# Interface mutations in a minibinder designed against RecX

The site on regulatory protein RecX from a Gemmatimonadota bacterium posed a problem of mixed chemistry. Its largely helical surface presented phenylalanine and isoleucine side chains among acidic, basic and neutral polar groups, so a binder had to cover nonpolar surface while accommodating charges of both signs. The starting design was a 63-residue minibinder that met this surface with two helices.

Target sequence, possibly a single domain of the protein: MPDAKTPRHIHTNRSAKADYLACKEILSGSKNSAETTCMDRSTKADFLAIRAFFCGRLYDAETICKVLVEEDLMDLVFESSFVKQLIQQGREKGIQQVREQRERGYAIKNIITVLEIRFDLHESEHLSARLATITDLQRLKQLHRAAIQVSSLEAFEQALDA

Starting binder sequence: SIEELKALIAEFSGYIRILKEEIKEAGDRPELAEERKNLKTLLRFAKRVRRELKKNLKAAEAQ

Structure prediction before any mutation:
């Protein structure tokens, strides 16, 4: 069970409380003003998100998040077109990284298969581990051509070390 | 109020100025390419918000 003894009015960290109140004034202080009442919700969300971004230049993310949560502004922030675009960019980058990892895995498997067939290679774990350290897909493609072209396993290992 | 609208427009004009400078400072550096793209996106939305504030100011001044 959490302990409810956390002090609520102790001011030993005066700058932290001052930071919270300043951040609250910026993010929530014009919430009900006539100037923003006529904006549609998407524009209000972008207004808030832009202010939050610039608050991040002055205050830490924990302070900003506390204000957004306590003032019930988190849902509005996530309606911002800017915030939505950042989230979508993260998803697209993650999908690209998984695709690239899969392509590298196939390239390594193809290299090992060629060497197994050509040179009667029985244990490939050492070579697979060395090939797995190569992050550049173009380098792995060059090594695939080398696996087809070299005259010996030793010659391939020299190409791998080059 | 008209005074509050003018203050908000000035605030967002300041944001726009800062974003333009940061985009210029990031330049073509590859390690900052994602940040530069995000700053350009934020600049576009900050300009849209300022435009809406200016529209509200014109409406208020016409009353």
């Amino acid at each position: 069970m959490p302990d409810a003894k956390t002090p609520r009015h102790i001011h030993t960290n005066r700058s932290a409380k001052a930071d919270y109140l300043a951040c609250k004034e910026i993010l929530s202080g014009s919430k009900n003003s006539a100037e923003t009442t006529c904006m549609d919700r998407s524009t209000k969300a972008d207004f808030l998100a832009i202010r939050a971004f610039f608050c991040g230049r002055l205050y830490d993310a924990e302070t900003i998040c506390k204000v957004l949560v306590e003032e019930d502004l988190m849902d509005l922030v996530f309606e911002s077109s800017f915030v939505k675009q950042l989230i979508q960019q993260g998803r697209e980058k993650g999908i690209q990284q998984v695709r690239e990892q899969r392509e590298r895995g196939y390239a390594i498997k193809n290299i090992i298969t060629v060497l197994e067939i050509r040179f009667d290679l029985h244990e490939s774990e050492h070579l697979s581990a060395r090939l797995a350290t190569i992050t550049d897909l173009q380098r792995l493609k060059q090594l695939h051509r080398a696996a087809i072209q070299v005259s010996s396993l030793e010659a391939f290992e020299q190409a791998l070390d080059a | 109020s008209i005074e509050e609208l003018k203050a908000l427009i000035a605030e967002f004009s300041g944001y726009i100025r800062i974003l333009k400078e940061e985009i210029k400072e990031a330049g073509d550096r590859p390690e900052l390419a994602e940040e530069r793209k995000n700053l350009k996106t934020l600049l576009r939305f900050a300009k849209r918000v300022r435009r809406e504030l200016k529209k509200n100011l014109k409406a208020a001044e016409a009353q």

All structures and effects on binding described here were computed by a prediction model, not measured in a laboratory. In each round, a script chose mutations to the current lead, initially the starting design, and the variant was compared with that lead.

Round 1. E11A was predicted to be severely damaging. Glu11, on the binder's first helix, had formed a salt bridge with target Arg51, and with alanine there the binder could not be placed reliably. Alanine has neither the charge nor the reach to pair with arginine, which suggested that this bridge helped anchor the complex.

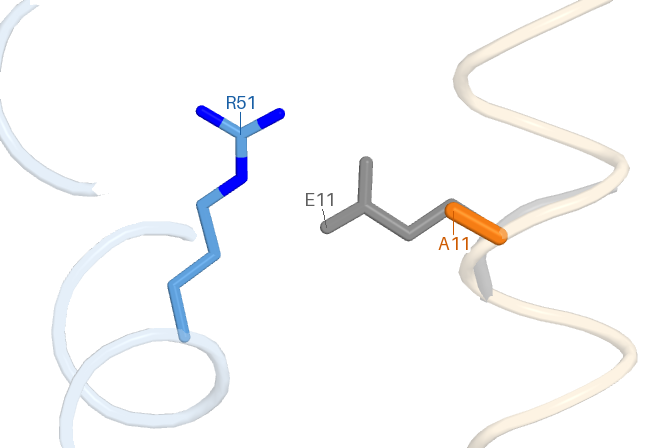
E11A beside target Arg51, with the variant overlaid on the earlier pose and the old side chain in gray, the new one in orange and the target residue in blue. Each close-up shows one of several predicted models, with close polar atoms joined by dashes; the discussion ignores those that don't recur across predictions.

Round 2. A46M scored far below the current lead. Ala46, on the binder's second helix, had only grazed target Ile50, and the methionine variant had no dependable binding mode. The longer side chain may have lacked room, although the contacts did not establish a clash.

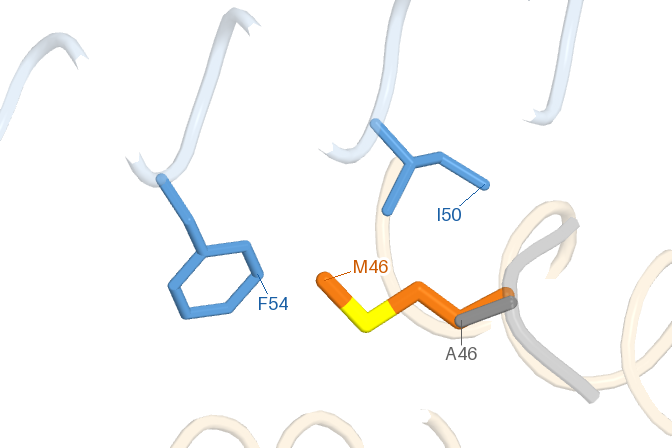
A46M with target Ile50 and Phe54.

Round 3. S1E, Y15I and E22Y together gave a much poorer predicted binder. In the lead, the terminal Ser1 had made a backbone hydrogen bond to target Glu35, while on the first helix Tyr15 lay against target Ile50 and Phe54 and Glu22 paired with target Arg57. No convincing complex emerged. Loss of the aromatic ring, loss of the salt bridge and a new acid near target Glu35 were all possible causes.

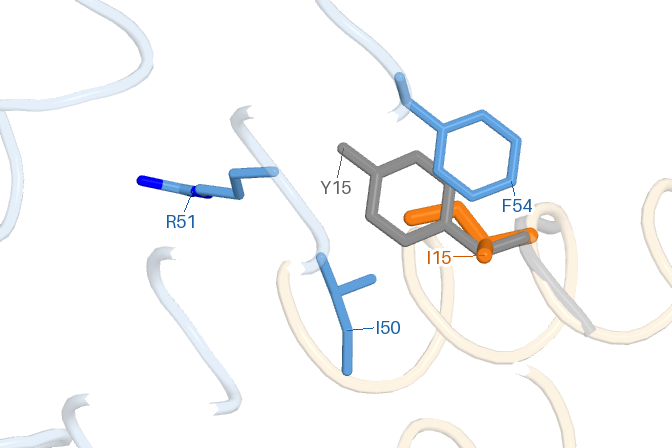
Y15I overlaid on the earlier pose, with target Ile50, Arg51 and Phe54.

Round 4. The combination of E4R, N38H and L42R was predicted to destabilize the complex greatly. Binder Glu4, on the first helix, had sat near the like-charged target Glu35. On the second helix, Asn38 had touched target Leu86, and Leu42 had nestled among target Ile50, Phe53 and Phe82. The variant's position was unresolved, perhaps because burying a charge at position 42 outweighed any relief of repulsion at position 4.

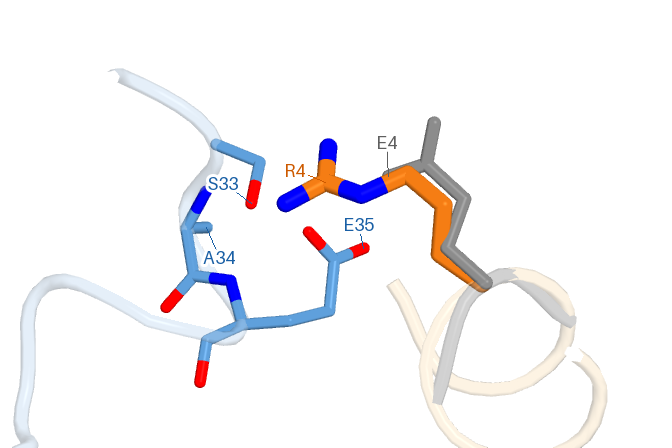
E4R overlaid on the earlier pose, with target Ser33, Ala34 and Glu35.

Round 5. E4S with E11Q scored below the current lead. Binder Ser4 gave up the contact with target Glu35 and found no stable replacement. Gln11 held target Arg51 through a hydrogen bond in place of the salt bridge, and binder Phe12 gained packing against the same arginine. A neutral amide seemed an incomplete substitute for the carboxylate, although E4S may have contributed.

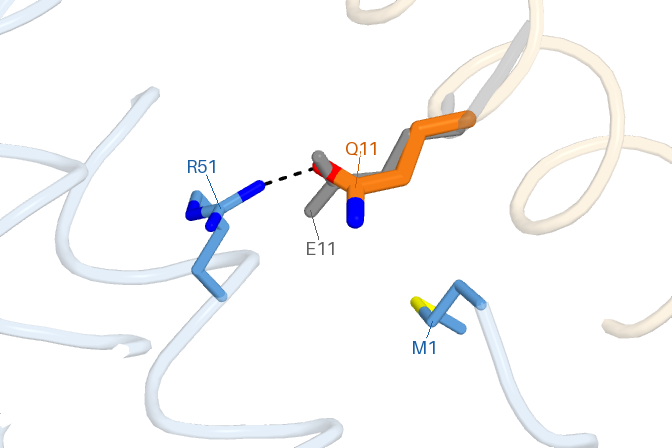
E11Q with target Met1 and Arg51.

Round 6. E11M and E34L were jointly predicted to be highly damaging. The original glutamates, one on each binder helix, had paired with target Arg51 and Lys93, respectively. Nonpolar replacements cannot complement those charges, which plausibly explained why the model no longer settled on a placement.

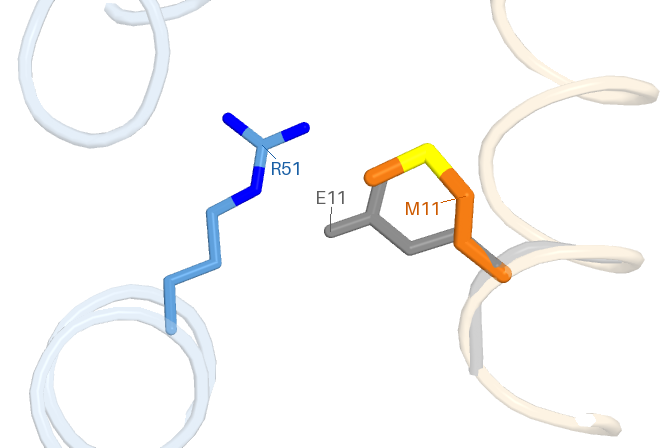
E11M overlaid on the earlier pose, with target Arg51.

Round 7. L42M, F45D and V49N produced a far poorer predicted binder. Along the binder's second helix, Leu42 had contacted target Ile50, Phe53 and Phe82; Phe45 had covered target Asp46, Ser81 and Phe82; and Val49 had met target Asp46 and Phe47. The variant yielded no trustworthy arrangement. Reduced hydrophobic surface and an acid facing target Asp46 were likely liabilities, but their effects could not be separated.

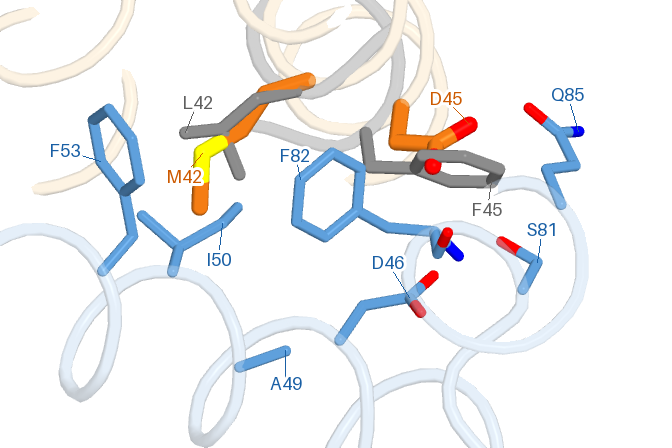
L42M and F45D with target residues including Asp46, Ile50, Phe53 and Phe82.

Round 8. The variant carrying F12E, R48S and N56D scored far below the current lead. On the binder's first helix, Phe12 had rested on target Ile50 and Phe47. On the second, Arg48 had paired with target Asp46, and Asn56 had hydrogen-bonded to the backbone of target Glu35. The binding mode became uncertain, possibly because a carboxylate now faced nonpolar surface and a complementary charge was gone.

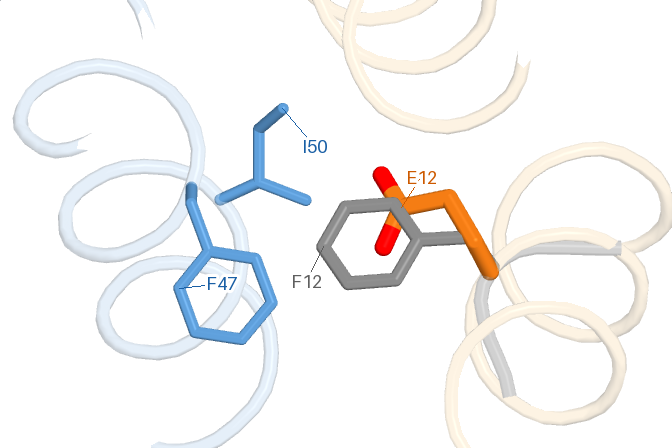
F12E overlaid on the earlier pose, with target Phe47 and Ile50.

Round 9. N56A was predicted to be tolerated, scoring about level with the current lead. Alanine lost the hydrogen bond to the backbone of target Glu35 and made no persistent contact. Packing of binder Thr41 against target Gln85 and of binder Leu53 against target Met39 also disappeared. These interactions appeared dispensable in this setting, but the mutation was not kept and the starting design remained the lead.

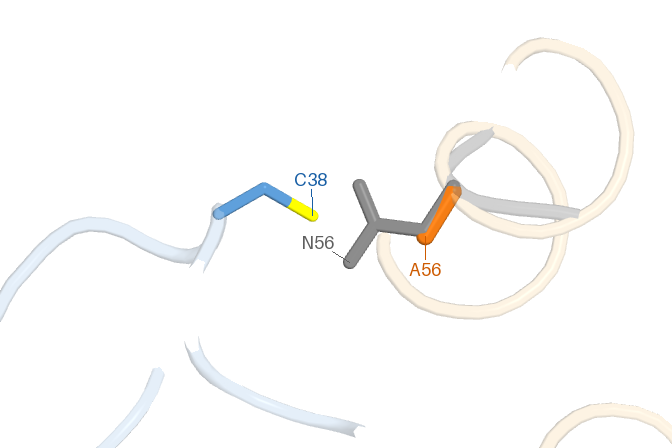
N56A near target Cys38, with the old binder overlaid on the new pose.

Round 10. Together, S1R, L42D and L53W were predicted to be strongly destabilizing. Binder Ser1 had bonded to target Glu35, Leu53 had touched target Met39, and Leu42 had occupied the nonpolar patch around target Phe53. The model could not position the variant with confidence. As in round 4, a charge at position 42 was a reasonable suspect, though neither round tested it alone.

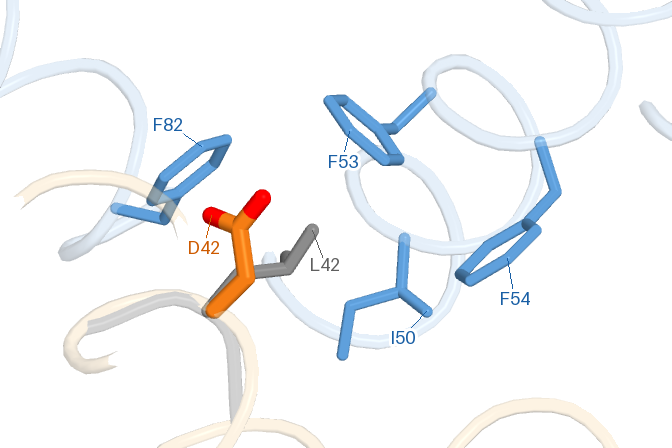
L42D overlaid on the earlier pose, with target Ile50, Phe53, Phe54 and Phe82.

Round 11. E4L was predicted to be advantageous, and the variant became the current lead. Whereas binder Glu4 had lain close to target Glu35, Leu4 packed against target Thr36 and Thr37. Binder Leu5 and Leu8 both left Glu35, Leu5 now met Thr37, and binder Asn56 bonded to the Thr37 backbone. The gain probably came from exchanging charge repulsion for packing. Serine had also removed the charge in round 5, but without new packing at this position and alongside E11Q.

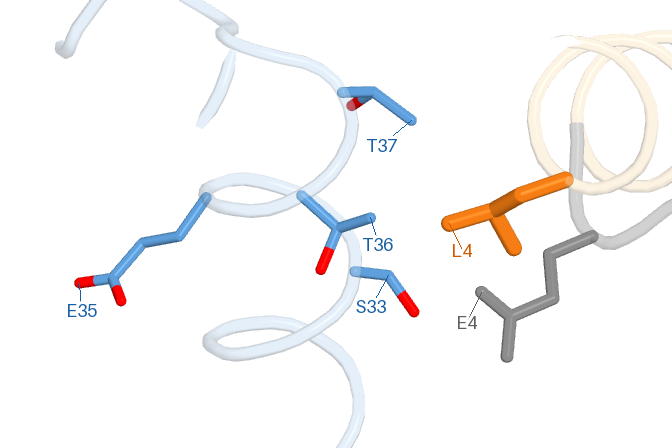
E4L with target Ser33, Glu35, Thr36 and Thr37.

Round 12. E22K with E34M made a much poorer predicted binder than the new lead. Binder Glu22 and Glu34 had formed salt bridges with target Arg57 and Lys93, respectively, and no reliable complex was obtained without them. Lysine would have set a positive charge against the arginine and methionine would have left the target lysine unpaired, so either could have been responsible.

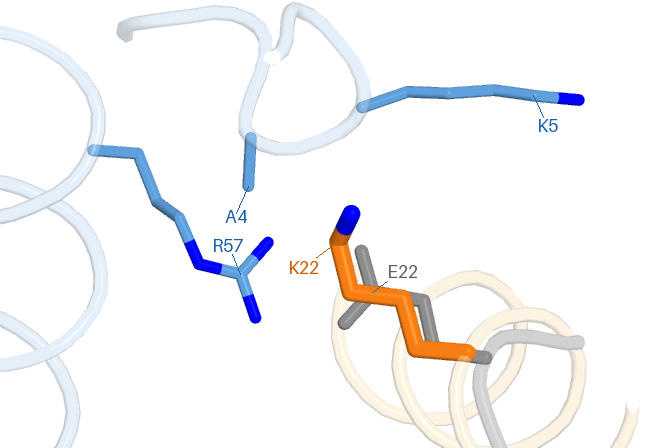
E22K overlaid on the earlier pose, with target Ala4, Lys5 and Arg57.

Round 13. L5M with L8S scored above the current lead, and both first-helix mutations were carried forward. Binder Leu5 had packed against target Thr37, whereas Met5 only brushed target Glu35. Position 8 traded packing against target Phe47 for a serine hydrogen bond to Glu35. Elsewhere, binder Asn38 gained a hydrogen bond to target Gln89, and binder Glu34 and Thr41 gained packing against target Lys93 and Leu86, respectively. Binder Leu4 and Asn56 lost the contacts acquired in round 11. The benefit may have reflected this redistribution and could not be assigned to either mutation.

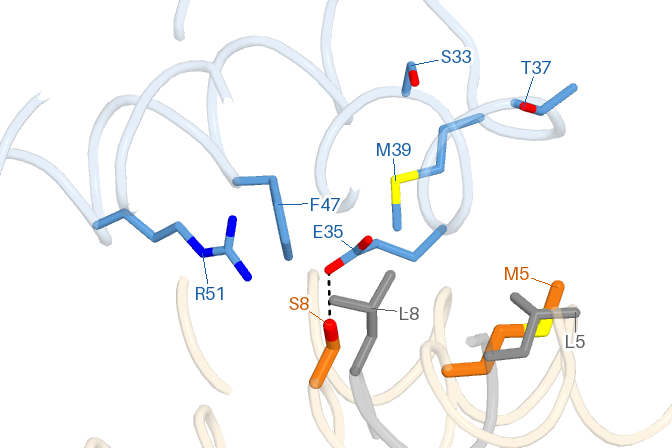
L8S and L5M with target residues including Glu35, Thr37 and Phe47.

Round 14. S8Y and L53R were predicted to destabilize the complex severely. Binder Tyr8 replaced the bond to target Glu35 with one to target Ser33 and lay against Ser33, Thr37 and Phe47. On the second helix, Arg53 retained the leucine's contact with target Met39, lost that with Phe47 and hydrogen-bonded to Thr37, including its backbone. Binder Leu4 and Met5 also reached Thr37, while binder Glu52 left target Thr43. These plentiful contacts did not explain the decline.

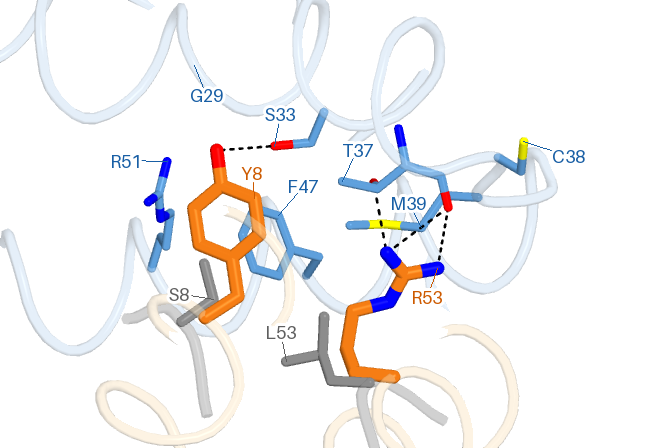
S8Y and L53R with target residues including Ser33, Thr37, Met39 and Phe47.

Round 15. S8L, F12Y and F45N gave a better predicted binder, which became the current lead. The restored Leu8 exchanged the bond to target Glu35 for packing against target Phe47. Binder Tyr12 preserved the ring contacts with target Phe47 and Ile50 and added a hydrogen bond to the Phe47 backbone. Binder Phe45 had covered target Ser81, Phe82 and Gln85, whereas Asn45 touched target Asp46 and hydrogen-bonded to Ser81. The binder also shifted: its Leu4 met target Ser33, Thr36 and Thr37, while its Glu34, Lys37 and Asn38 lost packing against target Lys93, Gln89 and Leu86, respectively. Neutral hydrogen-bonding groups may have suited the border of the nonpolar patch, but no mutation was isolated.

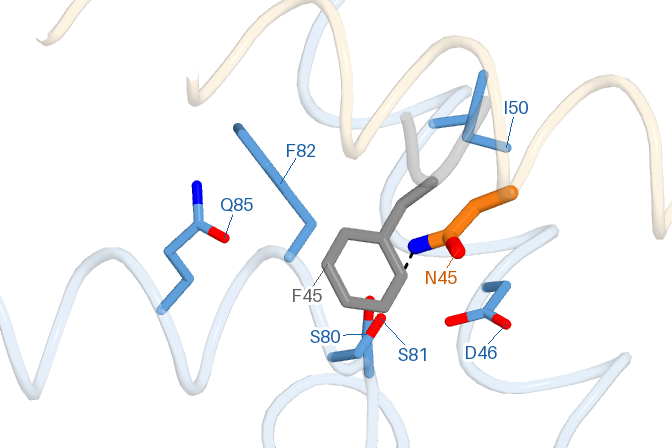
F45N with target residues including Asp46, Ser81, Phe82 and Gln85.

Round 16. L8M with E11L scored far below the current lead. Binder Leu8 had contacted target Phe47 and Glu11 had paired with target Arg51, but the variant had no well-defined placement. Because methionine largely preserves the character of leucine, the missing salt bridge was the likelier cause, consistent with round 1.

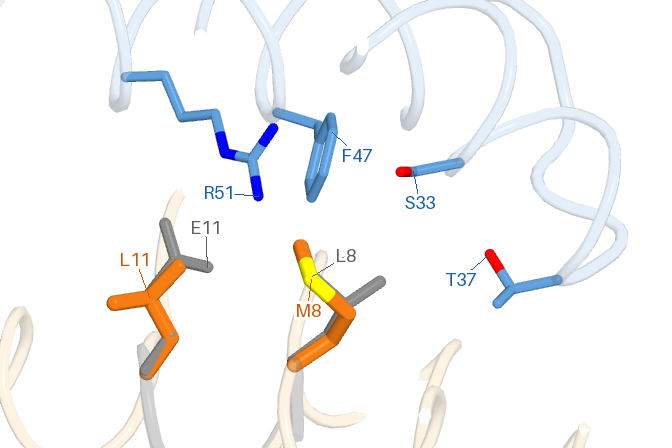
E11L and L8M overlaid on the earlier pose, with target Ser33, Thr37, Phe47 and Arg51.

Round 17. E11M with E25N was predicted to be very damaging, and the lead was retained. Binder Glu25, on the first helix, had made no lasting target contact, whereas Glu11 had engaged target Arg51. The absence of a credible complex therefore pointed again to position 11, although an indirect effect of E25N was not excluded.

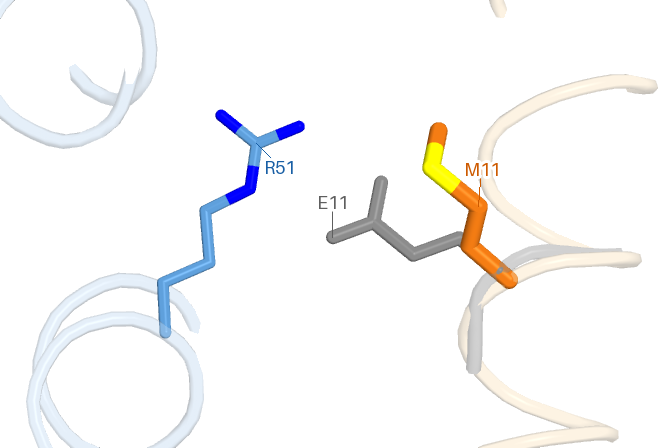
E11M overlaid on the earlier pose, with target Arg51.

The best design overall was the lead from round 15, which differed from the start by E4L, L5M, F12Y and F45N. It was a far better predicted binder than the starting design, and its interface was modelled with confidence.

Final binder sequence: SIELMKALIAEYSGYIRILKEEIKEAGDRPELAEERKNLKTLLRNAKRVRRELKKNLKAAEAQ

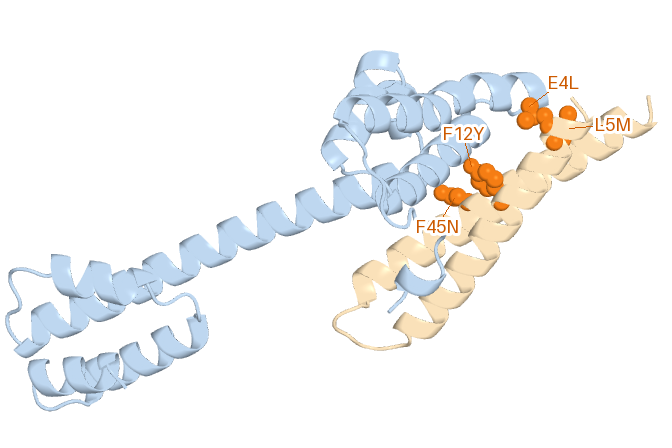
The whole final complex, with the target in pale blue, the binder in pale orange and the side chains that differ from the start as orange spheres.

Taken together, the predictions favored a nonpolar center flanked by complementary charges. Binder Leu8, Tyr12, Tyr15, Ile18, Leu19, Leu42 and Val49 supplied aliphatic and aromatic cover for target Phe47, Ile50, Phe53, Phe54 and Phe82. The clearest preference was for glutamate at binder position 11, opposite target Arg51, since every variant lacking it scored lower. Acids at positions 22 and 34 and arginine at 48 matched target Arg57, Lys93 and Asp46, although support for them came only from combined mutations.

At the margins, the predictions favored leucine over glutamate at binder position 4, near target Glu35. Methionine at 5, tyrosine at 12 and asparagine at 45 were favored within combinations, leucine and serine at 8 each appeared in an improved design, and position 56 tolerated alanine. The predictions argued against enlarging binder Ala46 to methionine and, less directly, against charges at 12 or 42, an acid at 45, or tyrosine at 8 paired with arginine at 53. Additional contacts alone did not ensure better predicted binding, and every favored design kept the hydrophobic center and its flanking charged residues.